Designing a minibinder against CcmA

The target is cell shape determination protein CcmA, from Bacteroidota.

Target sequence: MISSTKKHPEQAQASNRILTGTSIQGDVQTDGDIRVDGSVKGNMKVSGKLVIGQQGVIDGEVECKNASIAGTLRGTLKVAQSMSLSASADIQGNVQTEKLSVEPGASINGSVSMGTVMKKVGENENETSKTA

Starting binder sequence: SGAERREERMIVDMILAIMDLVERRWRGREPLFTLNINTERKTMEVIVRLNDGREFRFMAYGFTRESLLRVLEEIRGA

Here is the predicted structure of the unmutated complex.
Amino acid sequence: MISSTKKHPEQAQASNRILTGTSIQGDVQTDGDIRVDGSVKGNMKVSGKLVIGQQGVIDGEVECKNASIAGTLRGTLKVAQSMSLSASADIQGNVQTEKLSVEPGASINGSVSMGTVMKKVGENENETSKTA
Amino acid sequence: SGAERREERMIVDMILAIMDLVERRWRGREPLFTLNINTERKTMEVIVRLNDGREFRFMAYGFTRESLLRVLEEIRGA
């Protein structure tokens, strides 16, 4: 009922932040949103929105619901819904999403897949059992 | 550099144009499309997989308006 009026247009800040100068080697998992302005090397599982700031670097395998990328992604990023690439984005590797928004200037080298990749269909896990 | 920034802008223009056409061309077939972009070889491969298992492949040589228009015509004709 209440609180519907407390939405600030700019306060979409991530509840978790990895600040510039912080480096993580390992896995990161959160049930919420996260903003990366530092460096992460490893796997990330984000149930909410992932924001990679302009100075942020992620090297590894990442899953999230939505993504806004202004920094560097190396490796694989699977976005369940929407991915937005800012003009400063630098994508080196493979990304998958249902919807993609890209600003002119973004750098992309690798694979970008768009559409309904999977919905826990699991069709590819059983390829060896039935070749049909 | 200015040449690199023009190239990056052209790549994005190609992505958006191809994405829009693929979605319109195979509306109702749930197309999954993949763009393989190689900035060293200046190539963009477009792979479209439909829900019936059919797959189409297109290749743009160069990040130019000419190569974009050629790929768009190939997609329209598939």
């Amino acid at each position: 009922m209440i609180s519907s009026t407390k939405k600030h247009p700019e306060q979409a800040q991530a509840s978790n932040r990895i600040l510039t100068g912080t480096s993580i080697q390992g896995d990161v998992q959160t049930d919420g949103d996260i903003r990366v302005d530092g460096s992460v090397k490893g796997n990330m599982k984000v149930s909410g929105k992932l924001v990679i700031g302009q100075q942020g670097v992620i090297d590894g395998e990442v899953e999230c619901k939505n993504a806004s990328i202004a920094g560097t992604l190396r490796g694989t990023l699977k976005v369940a819904q929407s991915m937005s690439l800012s003009a400063s984005a630098d994508i080196q590797g493979n990304v998958q999403t249902e919807k993609l928004s890209v600003e002119p200037g973004a750098s992309i080298n690798g694979s970008v897949s768009m559409g309904t990749v999977m919905k826990k269909v699991g069709e590819n896990e059983n390829e060896t059992s039935k070749t049909a | 550099s200015g040449a690199e920034r023009r190239e990056e802008r052209m790549i994005v223009d190609m992505i958006l144009a191809i994405m829009d056409l693929v979605e319109r061309r195979w509306r109702g077939r749930e197309p999954l499309f993949t763009l393989n972009i190689n900035t060293e070889r200046k190539t963009m491969e477009v792979i479209v997989r439909l829900n019936d298992g059919r797959e189409f492949r297109f290749m743009a040589y160069g990040f130019t308006r000419e190569s974009l228009l050629r790929v768009l015509e190939e997609i329209r004709g598939a």

Every structure and binding outcome here is a computed prediction, with no experiment behind it.

1. We begin in the binder's first helix, mutating glutamate 8 to glutamine. What this produces is essentially unaltered predicted binding. Glu8 rests against the target's Gly105 and Ser107, while Gln8 keeps only Ser107. Elsewhere, binder Glu30 gains a salt bridge to target Lys119. Removing the charge at the same side-chain length brings no net benefit, so we keep the starting design.

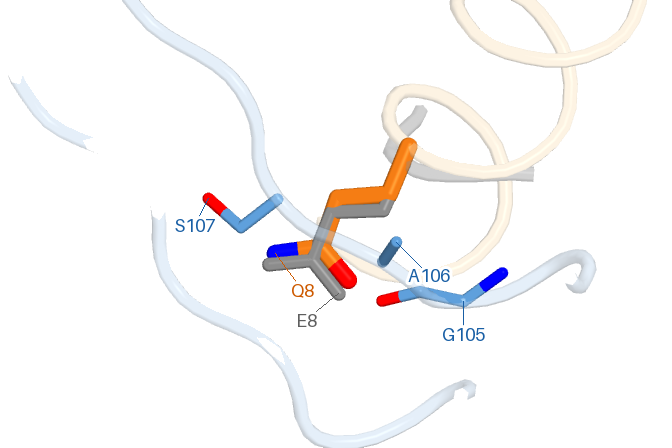
Glutamate 8 to glutamine, with the old side chain in gray, the new one in orange, and target Gly105, Ala106 and Ser107 in blue. Throughout, dashed lines are the polar contacts of just the one model drawn; a bond that most other predictions lack is treated as absent in the text.

2. In the binder's first strand, we mutate phenylalanine 33 to leucine. Our model suggests that this greatly enhances recognition of the target. Both residues hydrogen bond, backbone to backbone, with target Met114 and lie against it. The difference appears nearby, where binder Met19 now reaches target Leu100. The smaller leucine may let this hydrophobic patch fit together more closely. We carry Leu33 forward.

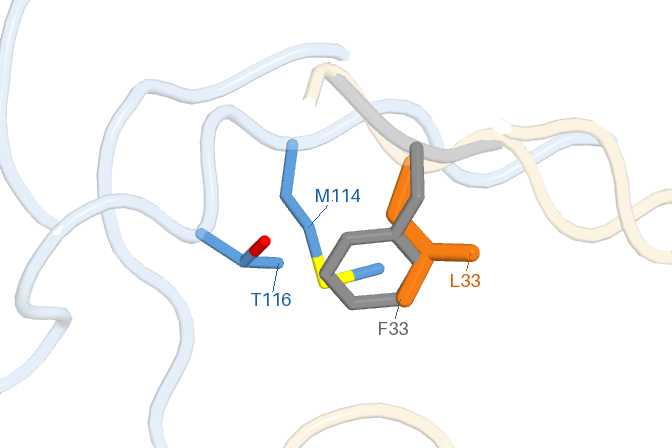
Phenylalanine 33 to leucine beside target Met114 and Thr116, with the old binder laid onto the new pose.

3. In the loop after that strand, we mutate threonine 39 to lysine. Versus the best design so far, this variant is predicted to be the stronger binder. The backbone hydrogen bond and packing with target Asn109 remain, but threonine's additional hydrogen bond to Asn109 gives way to one with target Ser107. Lysine's length plausibly lets it reach a better-placed partner. Lys39 stays.

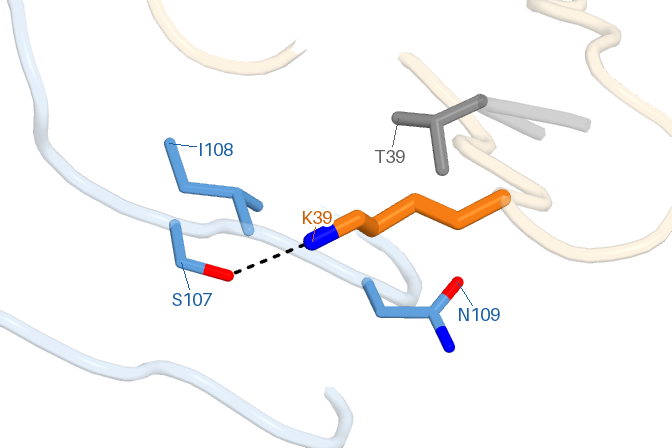
Threonine 39 to lysine, shown with target Ser107, Ile108 and Asn109.

4. Back in the helix, we mutate valine 12 to phenylalanine. The predicted consequence for complex formation is a large loss. Val12 nestles among the target's Val102, Pro104 and Ala106. Phe12 still meets the first two, but touches Glu103 in place of Ala106. The ring is probably too large for a space that suits a compact hydrophobic group, and we keep valine.

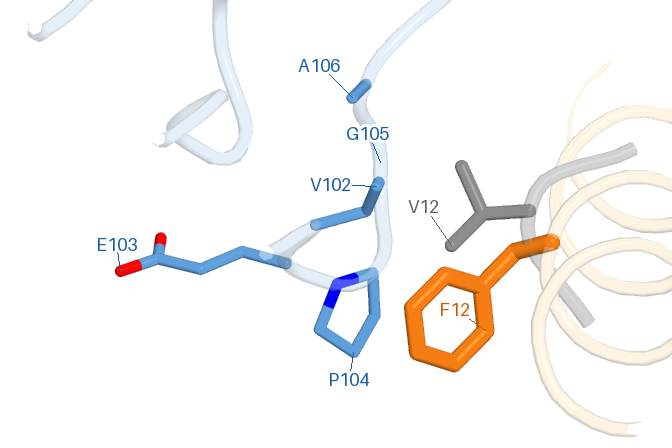
Valine 12 to phenylalanine, with the target stretch from Val102 to Ala106.

5. Now we mutate the binder's glutamate 8 to asparagine. What this produces, in the model, is tighter binding. In the best design so far, Glu8 contacts target Ser107 and hydrogen bonds to it. Asn8 gives up that bond but sits against both Ala106 and Ser107. Since glutamine made no difference earlier, the shorter side chain seems a likelier explanation than the loss of charge alone. We adopt Asn8.

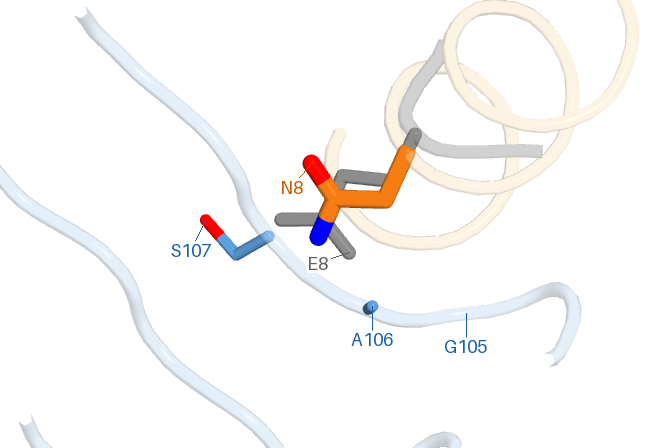
Glutamate 8 to asparagine, next to target Gly105, Ala106 and Ser107.

6. On the binder's first strand, we mutate asparagine 38 to aspartate. Our model suggests that this has little effect on recognition of the target. Either residue only grazes target Asn109, so the added negative charge appears to have little to interact with across the interface. We keep Asn38.

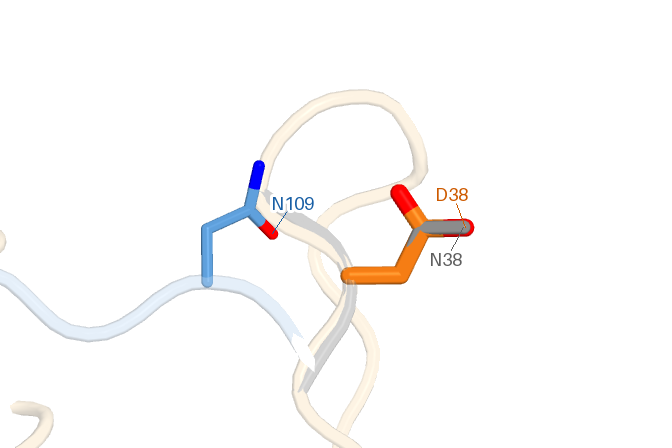
Asparagine 38 to aspartate near target Asn109, with the old binder superimposed on the new pose.

7. In a binder loop, we mutate asparagine 51 to glutamate. Versus the best design so far, this variant is expected to bind about equally well. Neither side chain makes a lasting contact with the target, which is presumably why the extra length and charge go unnoticed. Asn51 remains.

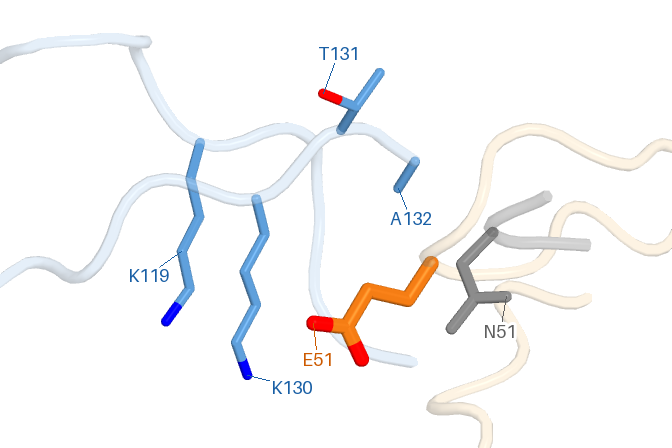
Asparagine 51 to glutamate, shown with target Lys119, Lys130, Thr131 and Ala132.

8. Returning to the strand, we mutate asparagine 36 to glutamate. For complex formation, the prediction is no real difference. Asn36 hydrogen bonds to target Ser111, whereas Glu36 merely brushes Gly110 and Ser111. That bond therefore looks dispensable, as can happen when water serves a polar group about as well as a protein partner does. We stay with Asn36.

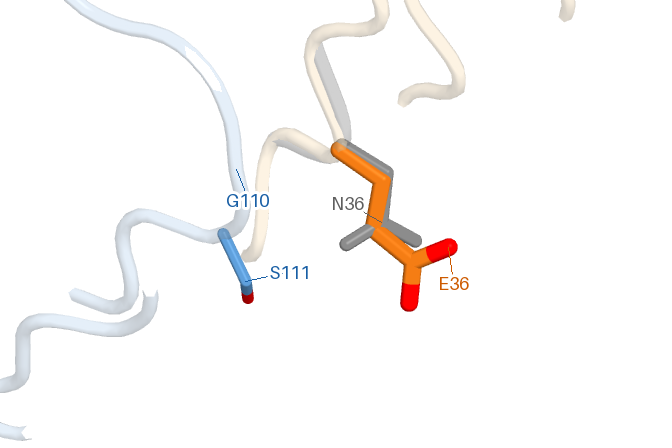
Asparagine 36 to glutamate, alongside target Gly110 and Ser111.

9. In the helix, we mutate asparagine 8 to tyrosine. What this produces is much weaker predicted binding. Where Asn8 lies against target Ala106 and Ser107, Tyr8 meets Gly105 and Ser107, and the binder shifts on the target. The bulky ring may not fit in the earlier arrangement, which agrees with the shortest residue tried here faring best. We retain Asn8.

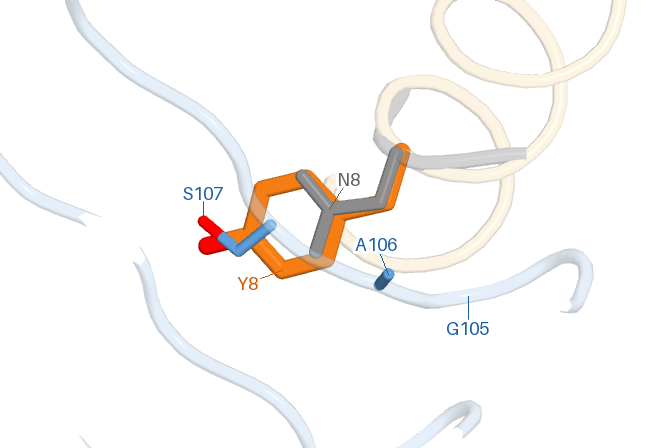
Asparagine 8 to tyrosine by target Gly105, Ala106 and Ser107, with the old binder laid onto the new pose.

10. Next we mutate the binder's asparagine 38 to lysine. Our model suggests that recognition of the target is much the same. The pose moves, yet lysine, like asparagine, only skims target Asn109. With neither a negative nor a positive charge making a difference, this strand side chain seems peripheral. We leave it as asparagine.

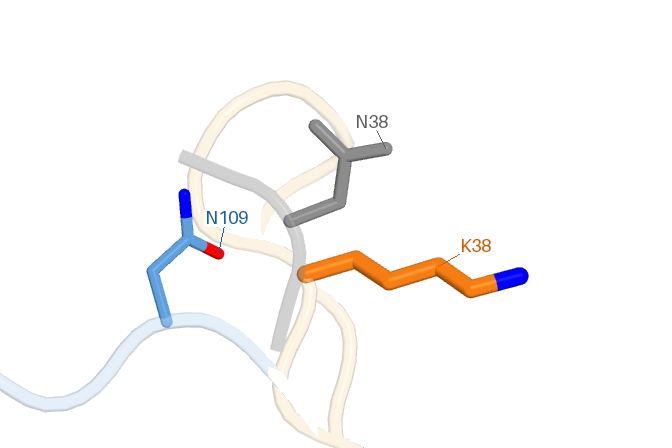
Asparagine 38 to lysine, shown with target Asn109.

11. At loop position 51, we mutate the binder's asparagine to glutamine. Versus the best design so far, this is predicted to be an equally good binder. Asn51 has no persistent partner on the target, and the longer Gln51 makes just a glancing contact with target Met118. That is apparently too little to matter, and we do not keep the mutation.

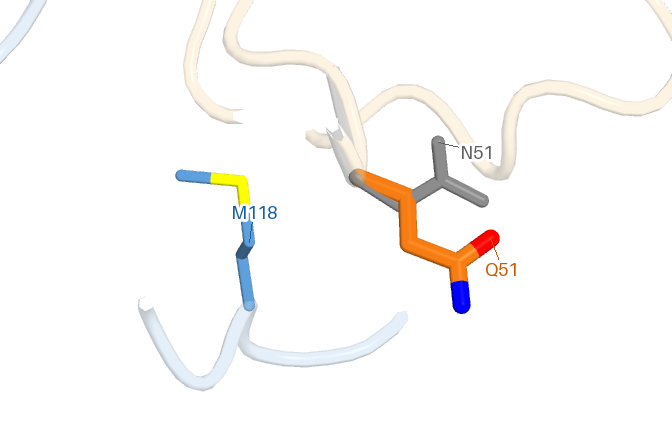
Asparagine 51 to glutamine near target Met118, with the old binder overlaid on the new pose.

12. We now mutate leucine 33 to phenylalanine, restoring the strand's starting residue. The computed consequence for complex formation is a loss. The backbone hydrogen bond and packing with target Met114 survive, but binder Met19 loses touch with target Leu100. This mirrors design 2 and supports the idea that the side chain at 33 influences how the helix meets the target. Leu33 stays.

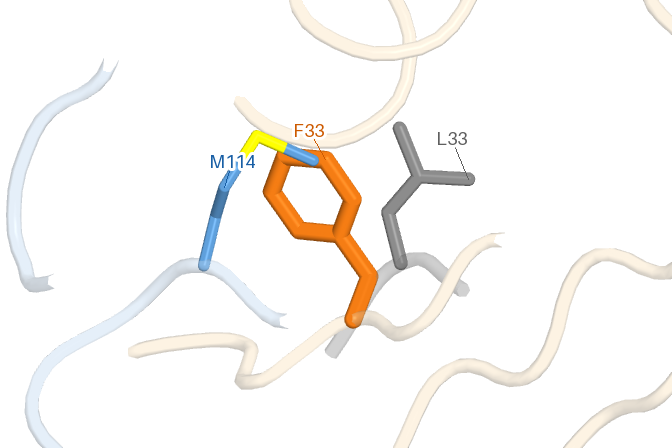
Leucine 33 to phenylalanine, beside target Met114.

13. In the loop before the strand, we mutate glutamate 30 to alanine. What this produces is about the same modelled binding. Neither residue engages the target consistently. Trimming away the acid costs nothing evident, so the salt bridge to target Lys119 seen in design 1 is unlikely to matter here. We keep Glu30.

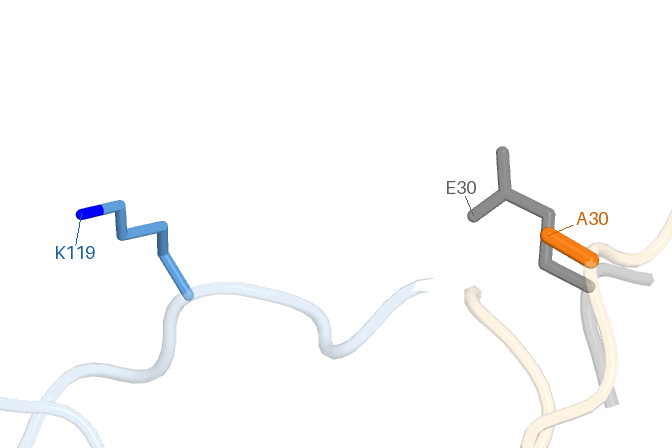
Glutamate 30 to alanine, shown with target Lys119.

14. Within the strand, we mutate isoleucine 37 to asparagine. Our model suggests that this severely hinders recognition of the target. Ile37 presses against target Ile108 and shares a backbone hydrogen bond with Gly110. The Asn37 variant cannot be placed reliably on the target, so we cannot describe its contacts. A reasonable inference is that a polar amide cannot replace the hydrophobic contact that anchors this end of the strand. We retain Ile37.

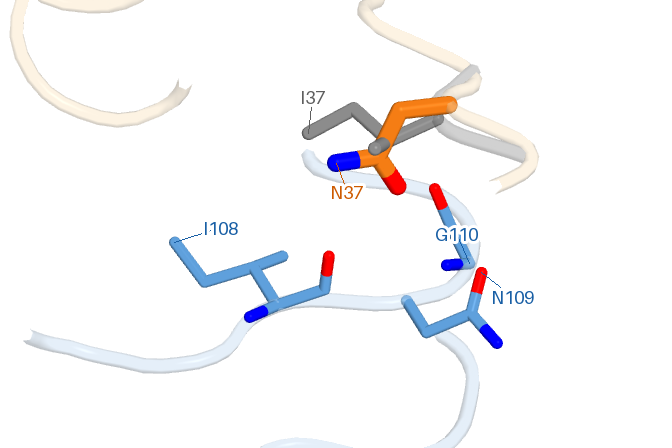
Isoleucine 37 to asparagine with target Ile108, Asn109 and Gly110, the variant laid onto the earlier design's pose.

15. Along the same strand, we mutate threonine 34 to tyrosine. Versus the best design so far, this variant is predicted to be the weaker binder. Thr34 hydrogen bonds to target Ser113, while Tyr34 only leans on it, and binder Asn36 loses its bond to target Ser111 as well. Design 8 tolerated losing the latter, so the cost may lie at position 34 itself or in the combined loss. Thr34 stays.

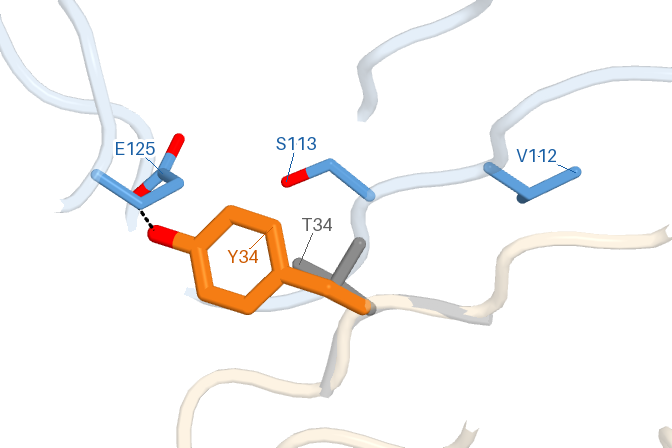
Threonine 34 to tyrosine with target Val112, Ser113 and Glu125, the old binder laid onto the new pose.

16. We mutate the binder's glutamate 30 to tyrosine. The predicted consequence for complex formation is negligible. Tyrosine, like glutamate and alanine at this loop position, finds no stable contact with the target, so its ring appears to add nothing to the interface. We keep Glu30.

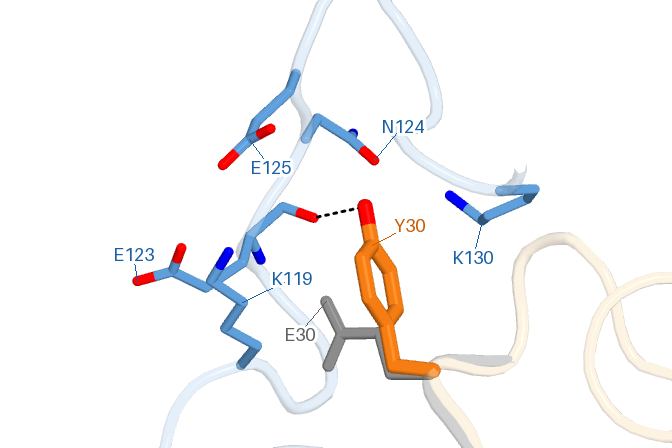
Glutamate 30 to tyrosine with target Lys119, Glu123, Asn124, Glu125 and Lys130, the old binder overlaid on the new pose.

The best design overall is design 5, which combines phenylalanine 33 to leucine, threonine 39 to lysine and glutamate 8 to asparagine. It is predicted to bind far better than the start, and its interface is modelled with confidence.

Final binder sequence: SGAERRENRMIVDMILAIMDLVERRWRGREPLLTLNINKERKTMEVIVRLNDGREFRFMAYGFTRESLLRVLEEIRGA

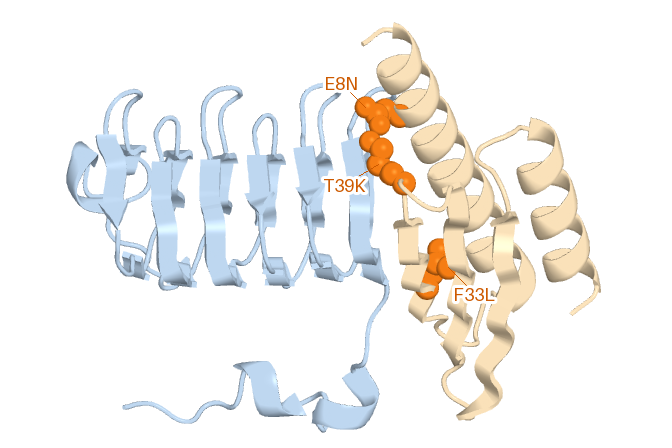
The whole final complex, with the target in pale blue, the binder in pale orange, and side chains that differ from the start as orange spheres.

So what does CcmA want from a binder? The predictions favor a strand that pairs with the target's own, with backbone hydrogen bonds from binder Leu33, Leu35 and Ile37 to target Met114, Val112 and Gly110. Along it, they favor a hydrophobic isoleucine at 37 against target Ile108, a small hydrogen-bonding threonine at 34 facing Ser113, and leucine at 33, which goes with binder Met19 reaching target Leu100. Just past the strand, they prefer lysine at 39, long enough to hydrogen bond to target Ser107.

On the helix, the predictions favor compact side chains: valine at 12 against target Val102, Pro104 and Ala106, and asparagine at 8 against target Ala106 and Ser107. They argue against aromatic rings at binder positions 8, 12, 33 and 34, and against a polar residue such as asparagine at 37. Binder positions 30, 36, 38 and 51 tolerate the mutations tried, with no predicted gain from any of them.